# Substitutions in a nanobody against a YbgA family protein

The target is a YbgA family protein from Oceanospirillales: MADIYTSYHALLQHHSRQKYRLMAHHYEGYRELGRYLAQAHDQPLDNVVQHYRERFEYHMAFPATRKSHTNVLQHIFGYLKREIDSASKRDILASIEAYRLGQTSLDVPLTLLDRYIQRFGSDYIRQQSYLNPGLHESDTRSHT

The starting nanobody, numbered sequentially along its chain: EVQLVESGGGLVQAGGSLRLSCVASGITIKNSYVAWYRQPPGNERDWVATIKKSITVYADSVKGRFTVSRDNAKNTLYLQMNSLEPEDTATYYCWDKRGDIWGQGTLVTVSS

The predicted pose of the binder on its target:
């Protein structure tokens, strides 16, 4: 098994980094797995990890949509509102709006937002798996 | 080349059942991410259900009434639709994620 969860604490930290990835696909999955992990402390770690992976894959099978990605981008932008100037805010918001309207693919606002998050974001938001460039390969193409 | 062909649509009374088929060629559906979508008259295409390996997931509006399954020997995906409602009236499409390929669709009409 992969070593991203060498302890229950490491698995909890891993789960927190999946918040926006799960929000794009099936946000109830973020809540379900959080509740599960809170109750799984006294179970063998290997069993907990196996169950987590199975349920994570289940929730990730729900499709992300242009609407759900737009919602996630807007939430992540919220981490920048007080950290960047008005011109940069307008550029990011315009890029998100162009995506919402179907004018660009996901990678356009995602790449722009990621650049600002890497420079100005907190450690929490920088570590979100949603910002990993390779994770959205099928969703970064137009799918309407 | 990937092709998907839907069939099994028709006219059915509310409360009735239909089973749709999607025959695939050019891919093996056993390990594919394949989905059912529907387009109600005059509306956008809506997601209905997905199958990926052993995982099946459903839109809330059809959960408990629709079941997706597959027959790997026939390379065919099925959508069993029970307790049909007039709001289920739509053209139903299957879709393959890898190829971004749609079938031509099969019309389902549910009368009250």
């Amino acid at each position: 098994m992969a070593d991203i969860y060498t302890s229950y604490h490491a698995l909890l930290q891993h789960h927190s980094r999946q918040k926006y990835r799960l929000m794009a696909h099936h946000y109830e999955g973020y809540r379900e797995l959080g509740r599960y992990l809170a109750q799984a402390h006294d179970q063998p770690l290997d069993n907990v990890v196996q169950h987590y992976r199975e349920r994570f894959e289940y929730h990730m099978a729900f499709p992300a949509t242009r609407k759900s990605h737009t919602n996630v981008l807007q939430h992540i932008f919220g981490y920048l509102k007080r950290e960047i100037d008005s011109a940069s805010k307008r550029d990011i918001l315009a890029s998100i709006e162009a995506y919402r309207l179907g004018q660009t693919s996901l990678d356009v606002p995602l790449t722009l937002l990621d650049r600002y998050i890497q420079r100005f974001g907190s450690d929490y938001i920088r570590q979100q798996s949603y910002l990993n460039p390779g994770l959205h390969e099928s969703d970064t193409r137009s799918h309407t | 080349e990937v092709q998907l062909v839907e069939s099994g649509g028709g006219l059915v009374q509310a409360g009735g059942s239909l089973r749709l088929s999607c025959v695939a060629s050019g891919i093996t559906i056993k390990n594919s991410y394949v989905a059912w979508y529907r387009q109600p008259p005059g509306n956008e295409r809506d997601w209905v259900a997905t199958i990926k390996k052993s995982i099946t997931v459903y839109a809330d509006s059809v959960k408990g009434r629709f079941t997706v399954s597959r027959d790997n020997a026939k390379n065919t995906l099925y959508l069993q639709m029970n307790s049909l409602e007039p709001e289920d009236t739509a053209t139903y499409y299957c879709w393959d994620k890898r190829g971004d390929i749609w079938g031509q669709g099969t019309l389902v009409t549910v009368s009250s």

All structures and binding effects here come from computation rather than measurement.

## CDR2, CDR3 and their neighbours

The first candidate is T50E, in CDR2, where the binder's Thr50 only grazes the target's Ala61. Predicted binding moves sharply downward, and the starting design remains the running best. The variant has no reliable pose, so its contacts are unknown. A longer, charged side chain may be hard to accommodate beside this nonpolar residue.

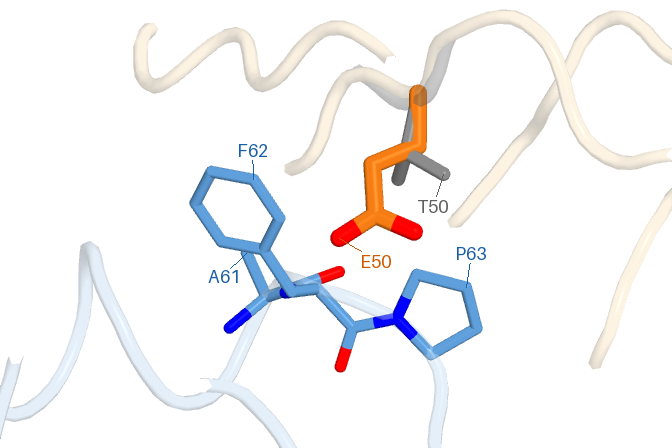
T50E laid onto the earlier pose near target Ala61, Phe62 and Pro63, with the old side chain gray, the new one orange and target residues blue. Only one of the repeated predictions is pictured each time, with dashes for its possible hydrogen bonds; some don't hold up in repeat predictions, and the text doesn't count them.

G99S changes a CDR3 glycine that has no steady contact with the target. With this substitution, the binder is predicted to bind more tightly, and the candidate becomes the running best. Ser99 makes no steady contact either. Serine allows fewer backbone conformations than glycine, so it may steady the loop.

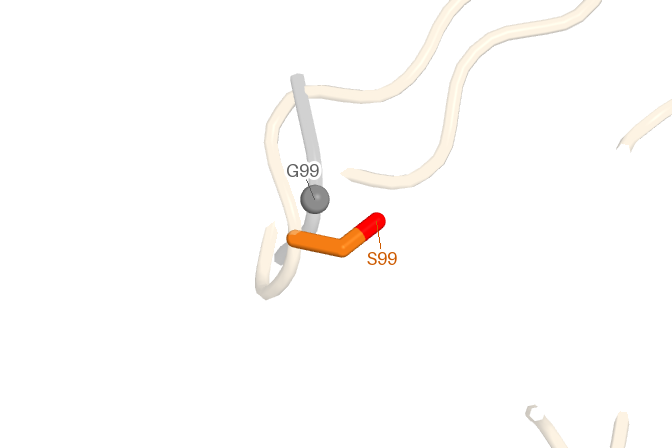
G99S, with no target residue close enough to draw.

K52T replaces a CDR2 lysine that has no lasting hold on the target. In the modelled complex, this change greatly reduces affinity, and it is dropped. Thr52 brushes the target's Glu57, but the pose shifts, and the running best's salt bridge from binder Asp100 to target Arg141 disappears. Lys52 may help orient the binder indirectly.

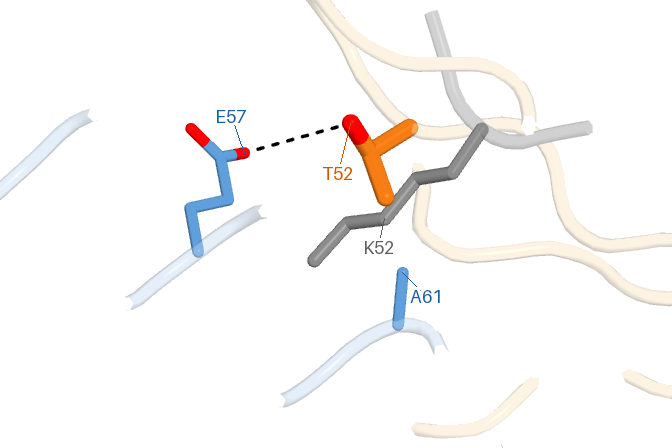
K52T beside target Glu57 and Ala61.

I55L+T56V alters two CDR2 neighbours: Ile55 rests against the target's helical Glu57 and Tyr58, while Thr56 just reaches that tyrosine. As a result, predicted affinity falls steeply, and neither substitution is kept. Leu55 retains both partners, but Val56 has no steady contact and the Asp100 salt bridge is lost. Either substitution might have changed how the binder sits.

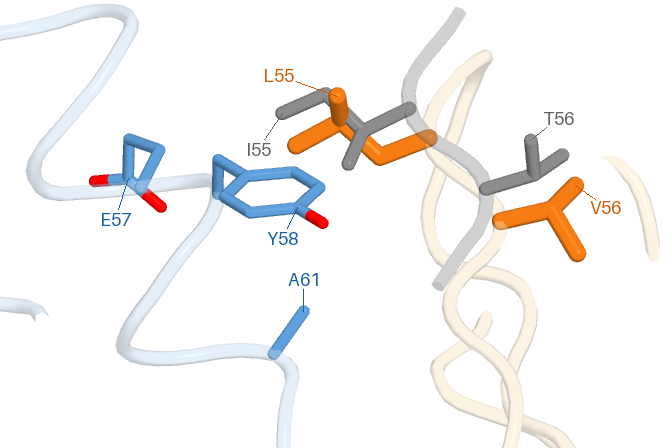
I55L+T56V with target Glu57, Tyr58 and Ala61.

V34L+R98S changes a residue in CDR1 and one in CDR3, neither in steady contact with the target. If the binder takes on both, its engagement will likely be impaired, so the running best stands. The new residues make no steady contact, yet binder Tyr33 stops packing against target Ala61. The effect seems indirect and cannot be assigned to either substitution.

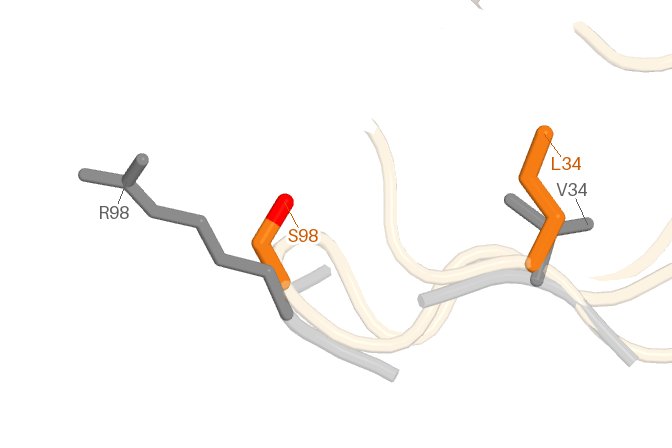
V34L+R98S, with no target residue near enough to show.

## The contacts around target Ala61 and Arg141

Y33I+D100Y replaces two contact residues. In CDR1, Tyr33 lies against target Ala61 and hydrogen-bonds to its backbone; in CDR3, Asp100 packs against target Arg141 and forms the salt bridge. The predicted direction for binding is steeply downward, and the pair is discarded. Ile33 makes no steady contact. Tyr100 still packs against Arg141 and hydrogen-bonds to it, but lacks a negative charge. Either loss could matter.

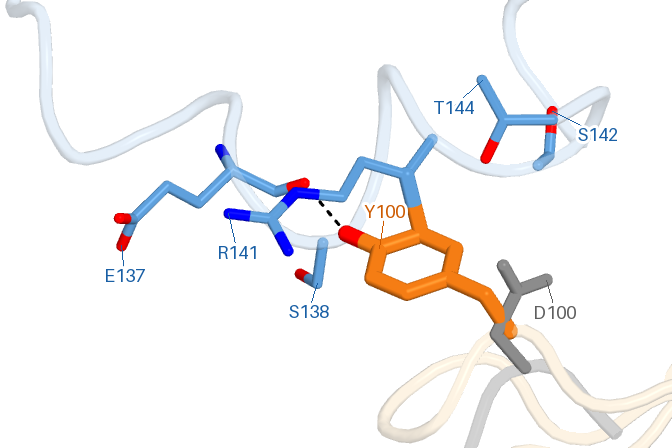
D100Y among target Glu137, Ser138, Arg141, Ser142 and Thr144.

V57M+Y58R returns to CDR2. The binder's Val57 nestles against the target's Tyr58, Ala61 and Phe62, while the binder's own Tyr58 skims Phe62. The variant is predicted to bind far more loosely and is set aside. No dependable pose emerges. Methionine may overfill a space suited to valine, or arginine may bring unwelcome charge to a nonpolar patch.

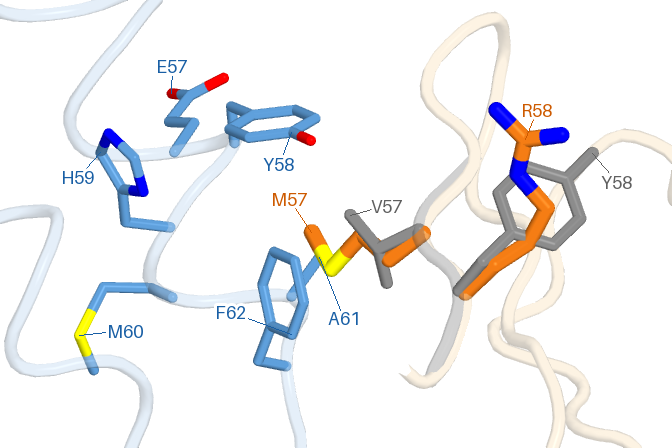
V57M+Y58R laid onto the earlier pose, by target Tyr58, Ala61 and Phe62.

I55F puts an aromatic ring where the binder's isoleucine meets target Glu57 and Tyr58. This is predicted to be a strongly affinity-reducing change, and Ile55 stays. The variant cannot be placed confidently. Phenylalanine is hydrophobic too, so the trouble probably lies in its size or shape.

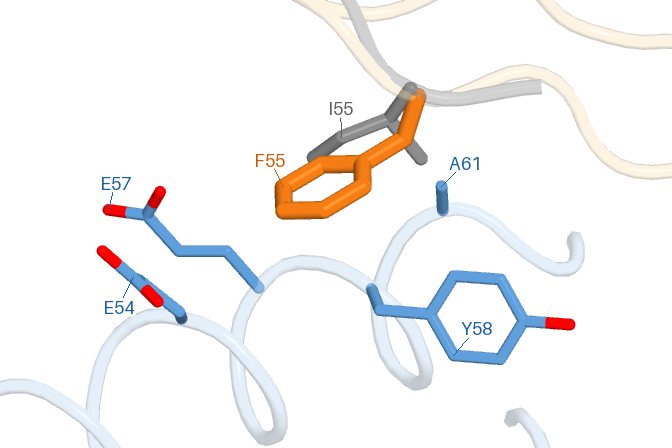
I55F near target Glu54, Glu57, Tyr58 and Ala61.

Y33N+K97S shortens both Tyr33, the partner of target Ala61, and CDR3's Lys97, which leans on target Ser138. Computed affinity decreases greatly as a result, and the running best is unchanged. Neither new residue holds a steady contact, and the Asp100 salt bridge goes too. The shorter side chains may simply fail to reach, though their separate costs are unknown.

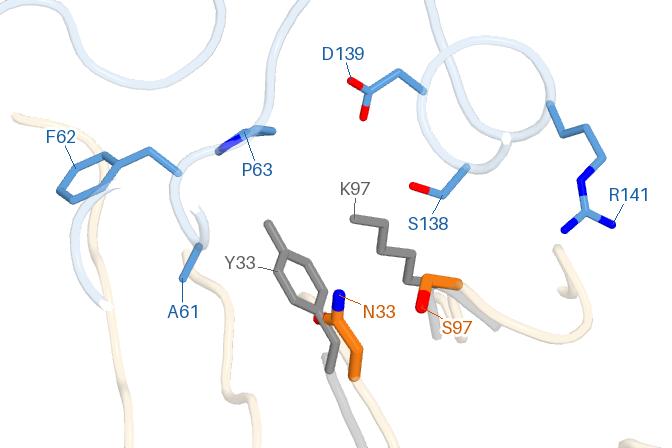
Y33N+K97S with target Ala61, Phe62, Ser138 and Arg141.

Y58F removes the hydroxyl from the binder's Tyr58, which lightly touches target Phe62. With this substitution, engagement will likely be impaired, so the tyrosine is retained. Phe58 keeps the light touch, but Tyr33 no longer packs against target Ala61. The hydroxyl may support the local arrangement, although the contacts do not show how.

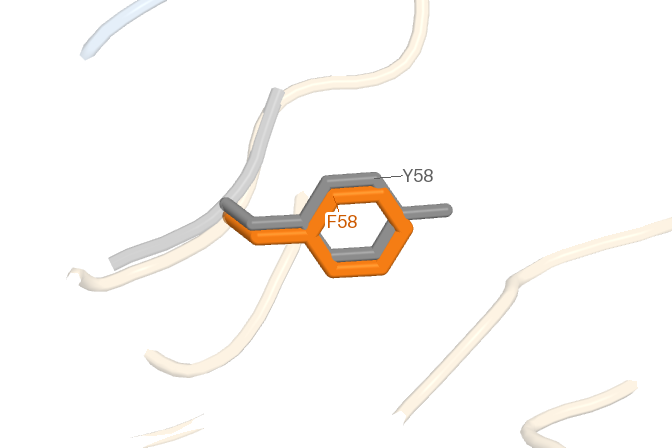
Y58F, with no target residue within drawing range.

## CDR1 and CDR2 along the target helix

I55T puts a smaller, polar residue in place of the isoleucine lying against target Glu57 and Tyr58. Predicted binding heads far downward, and the candidate is dropped. No trustworthy pose is found. Threonine keeps isoleucine's branching near the backbone but offers less nonpolar surface, which suggests that branching alone is insufficient.

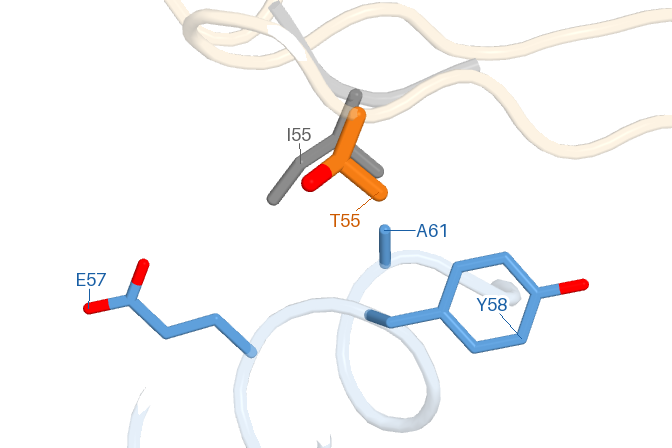
I55T beside target Glu57, Tyr58 and Ala61.

Y33K+T56R adds two positive charges, replacing the tyrosine that holds target Ala61 and the threonine that grazes target Tyr58. The binder is then expected to bind much more loosely, and neither is carried forward. The pose shifts: Lys33 forms a salt bridge with target Glu137, Lys97 packs against that same glutamate, and Arg56 only brushes target Tyr58. The new contacts apparently do not make up for leaving Ala61.

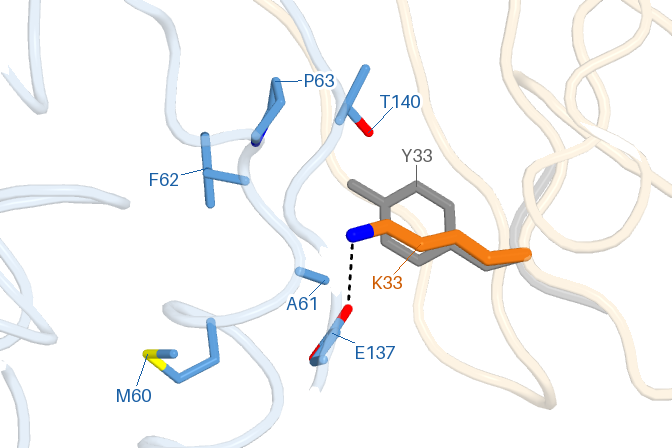
Y33K with target Ala61, Phe62, Pro63 and Glu137.

T50M offers a long, nonpolar side chain where Thr50 has slight contact with target Ala61. The modelled change lowers affinity severely, so Thr50 remains. There is no reliable pose to inspect. Since uncharged methionine fares badly just as glutamate does, limited room is a likelier explanation than charge alone.

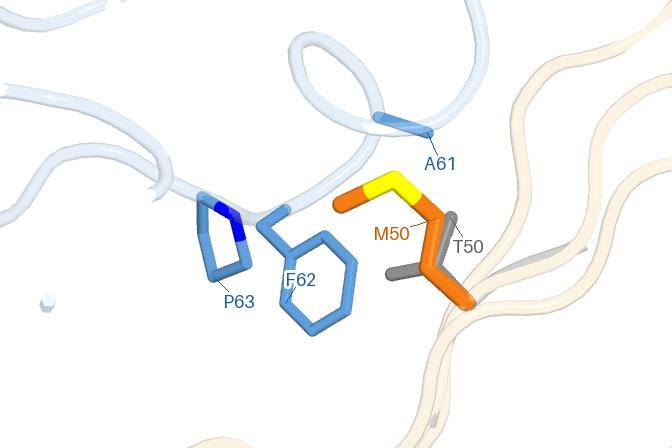
T50M laid onto the earlier pose, near target Ala61, Phe62 and Pro63.

I55S trims the binder side chain that covers target Glu57 and Tyr58 to a small, polar one. Predicted affinity drops sharply, and the running best stays as it is. Again the pose is uncertain. Together with the threonine and phenylalanine results, this points to a need for a medium-sized aliphatic residue.

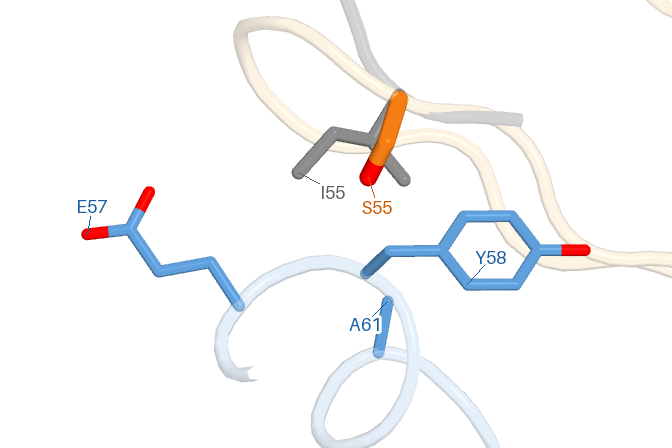
I55S next to target Glu57, Tyr58 and Ala61.

Y33P changes only the tyrosine that packs against target Ala61 and bonds to its backbone. If the binder takes it on, engagement will likely be badly impaired, so it is not kept. Pro33 has no steady contact, although Lys97 gains a salt bridge with target Asp139. The lost Ala61 contact is common to every replacement tried here and is the likely cause, though proline may also distort CDR1.

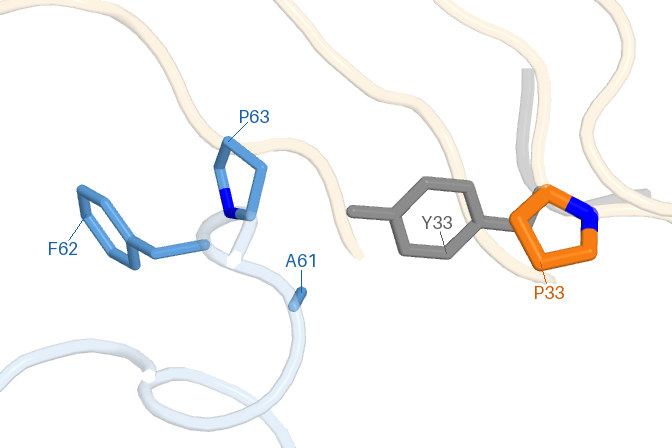
Y33P facing target Ala61, Phe62 and Pro63.

## CDR2 and CDR3 at the two contact patches

T50L+D100W enlarges both Thr50, at the edge of target Ala61, and Asp100, the charged partner of target Arg141. The computed direction for binding is sharply downward, and both are discarded. The variant has no confident placement. Leucine may crowd position 50, and tryptophan cannot form the salt bridge, but the pair does not separate these effects.

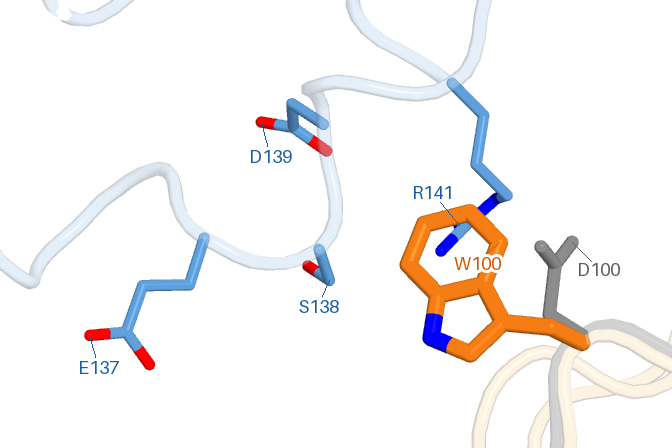
D100W laid onto the earlier pose, among target Glu137, Ser138, Asp139 and Arg141.

T56K+R98E replaces Thr56, which skims target Tyr58, and reverses the charge of Arg98, which has no steady target contact. With both in place, the binder is predicted to bind more tightly, and this becomes the running best, with G99S retained. Lys56 still only skims the tyrosine and Glu98 makes no steady contact, so direct contacts do not explain the gain. Longer-range attraction is possible, since CDR2 lies near target Glu57 and CDR3 near target Arg141, but neither substitution can be credited alone.

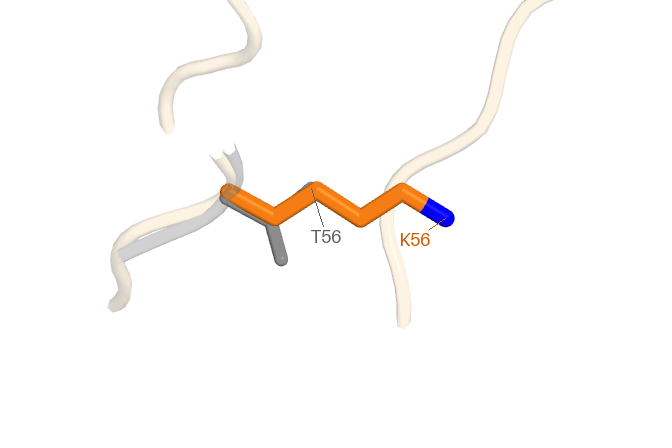
T56K, with no target residue close enough to appear.

T50K+Y58F alters two light CDR2 contacts, Thr50 with target Ala61 and binder Tyr58 with target Phe62. Against the new running best, the pair is predicted to reduce affinity greatly, and it is dropped. No dependable pose results. Y58F alone was unfavorable in the earlier design but kept its pose, so the long lysine probably adds to the damage.

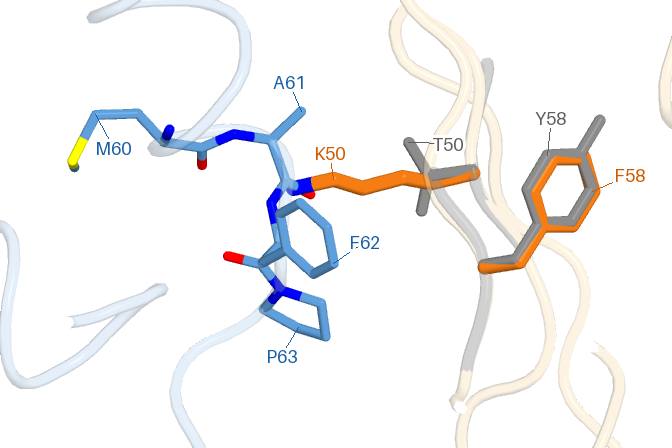
T50K+Y58F laid onto the earlier pose, by target Met60, Ala61, Phe62 and Pro63.

## The whole interface

The best design overall carries T56K+R98E+G99S. It is predicted to bind far better than the starting nanobody, with a confidently modelled interface.

Its sequence: EVQLVESGGGLVQAGGSLRLSCVASGITIKNSYVAWYRQPPGNERDWVATIKKSIKVYADSVKGRFTVSRDNAKNTLYLQMNSLEPEDTATYYCWDKESDIWGQGTLVTVSS

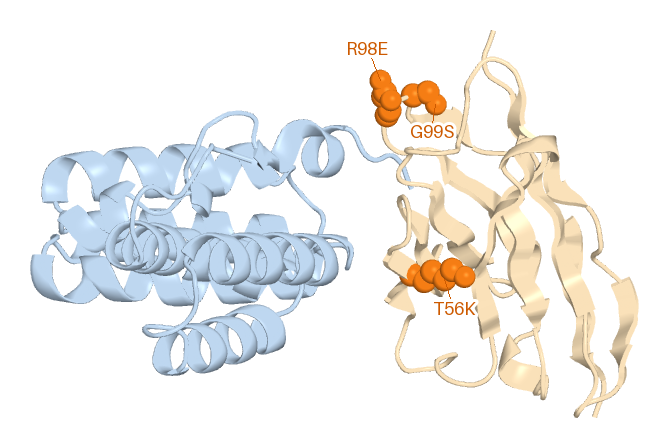
The final complex, with the target pale blue, the binder pale orange and the side chains that differ from the start as orange spheres.

The predictions favor a close, largely nonpolar fit over the target's helical Glu57, Tyr58 and Ala61 and the adjoining loop residues Phe62 and Pro63. On the binder, this means a tyrosine at 33 to pack against Ala61 and hydrogen-bond to its backbone, a medium-sized aliphatic residue at 55, with isoleucine the best seen, and probably a compact valine at 57. Framework Trp47, never varied, covers the target's Phe62 and Pro63.

At the second patch, binder Lys97 rests on target Ser138, and framework Trp102 on target His143. Keeping Asp100 also looks prudent, since several poorer candidates lose its salt bridge with target Arg141. However, it was never changed alone and is not among the final model's main contacts.

The predictions argue against enlarging the binder's Thr50, making position 55 polar or aromatic, replacing Tyr33 or Lys52, and removing the hydroxyl of binder Tyr58. A new salt bridge does not appear to compensate for losing the hold on target Ala61. What they favor is an intact contact core, with tuning at its margins: serine at 99, and lysine at 56 together with glutamate at 98.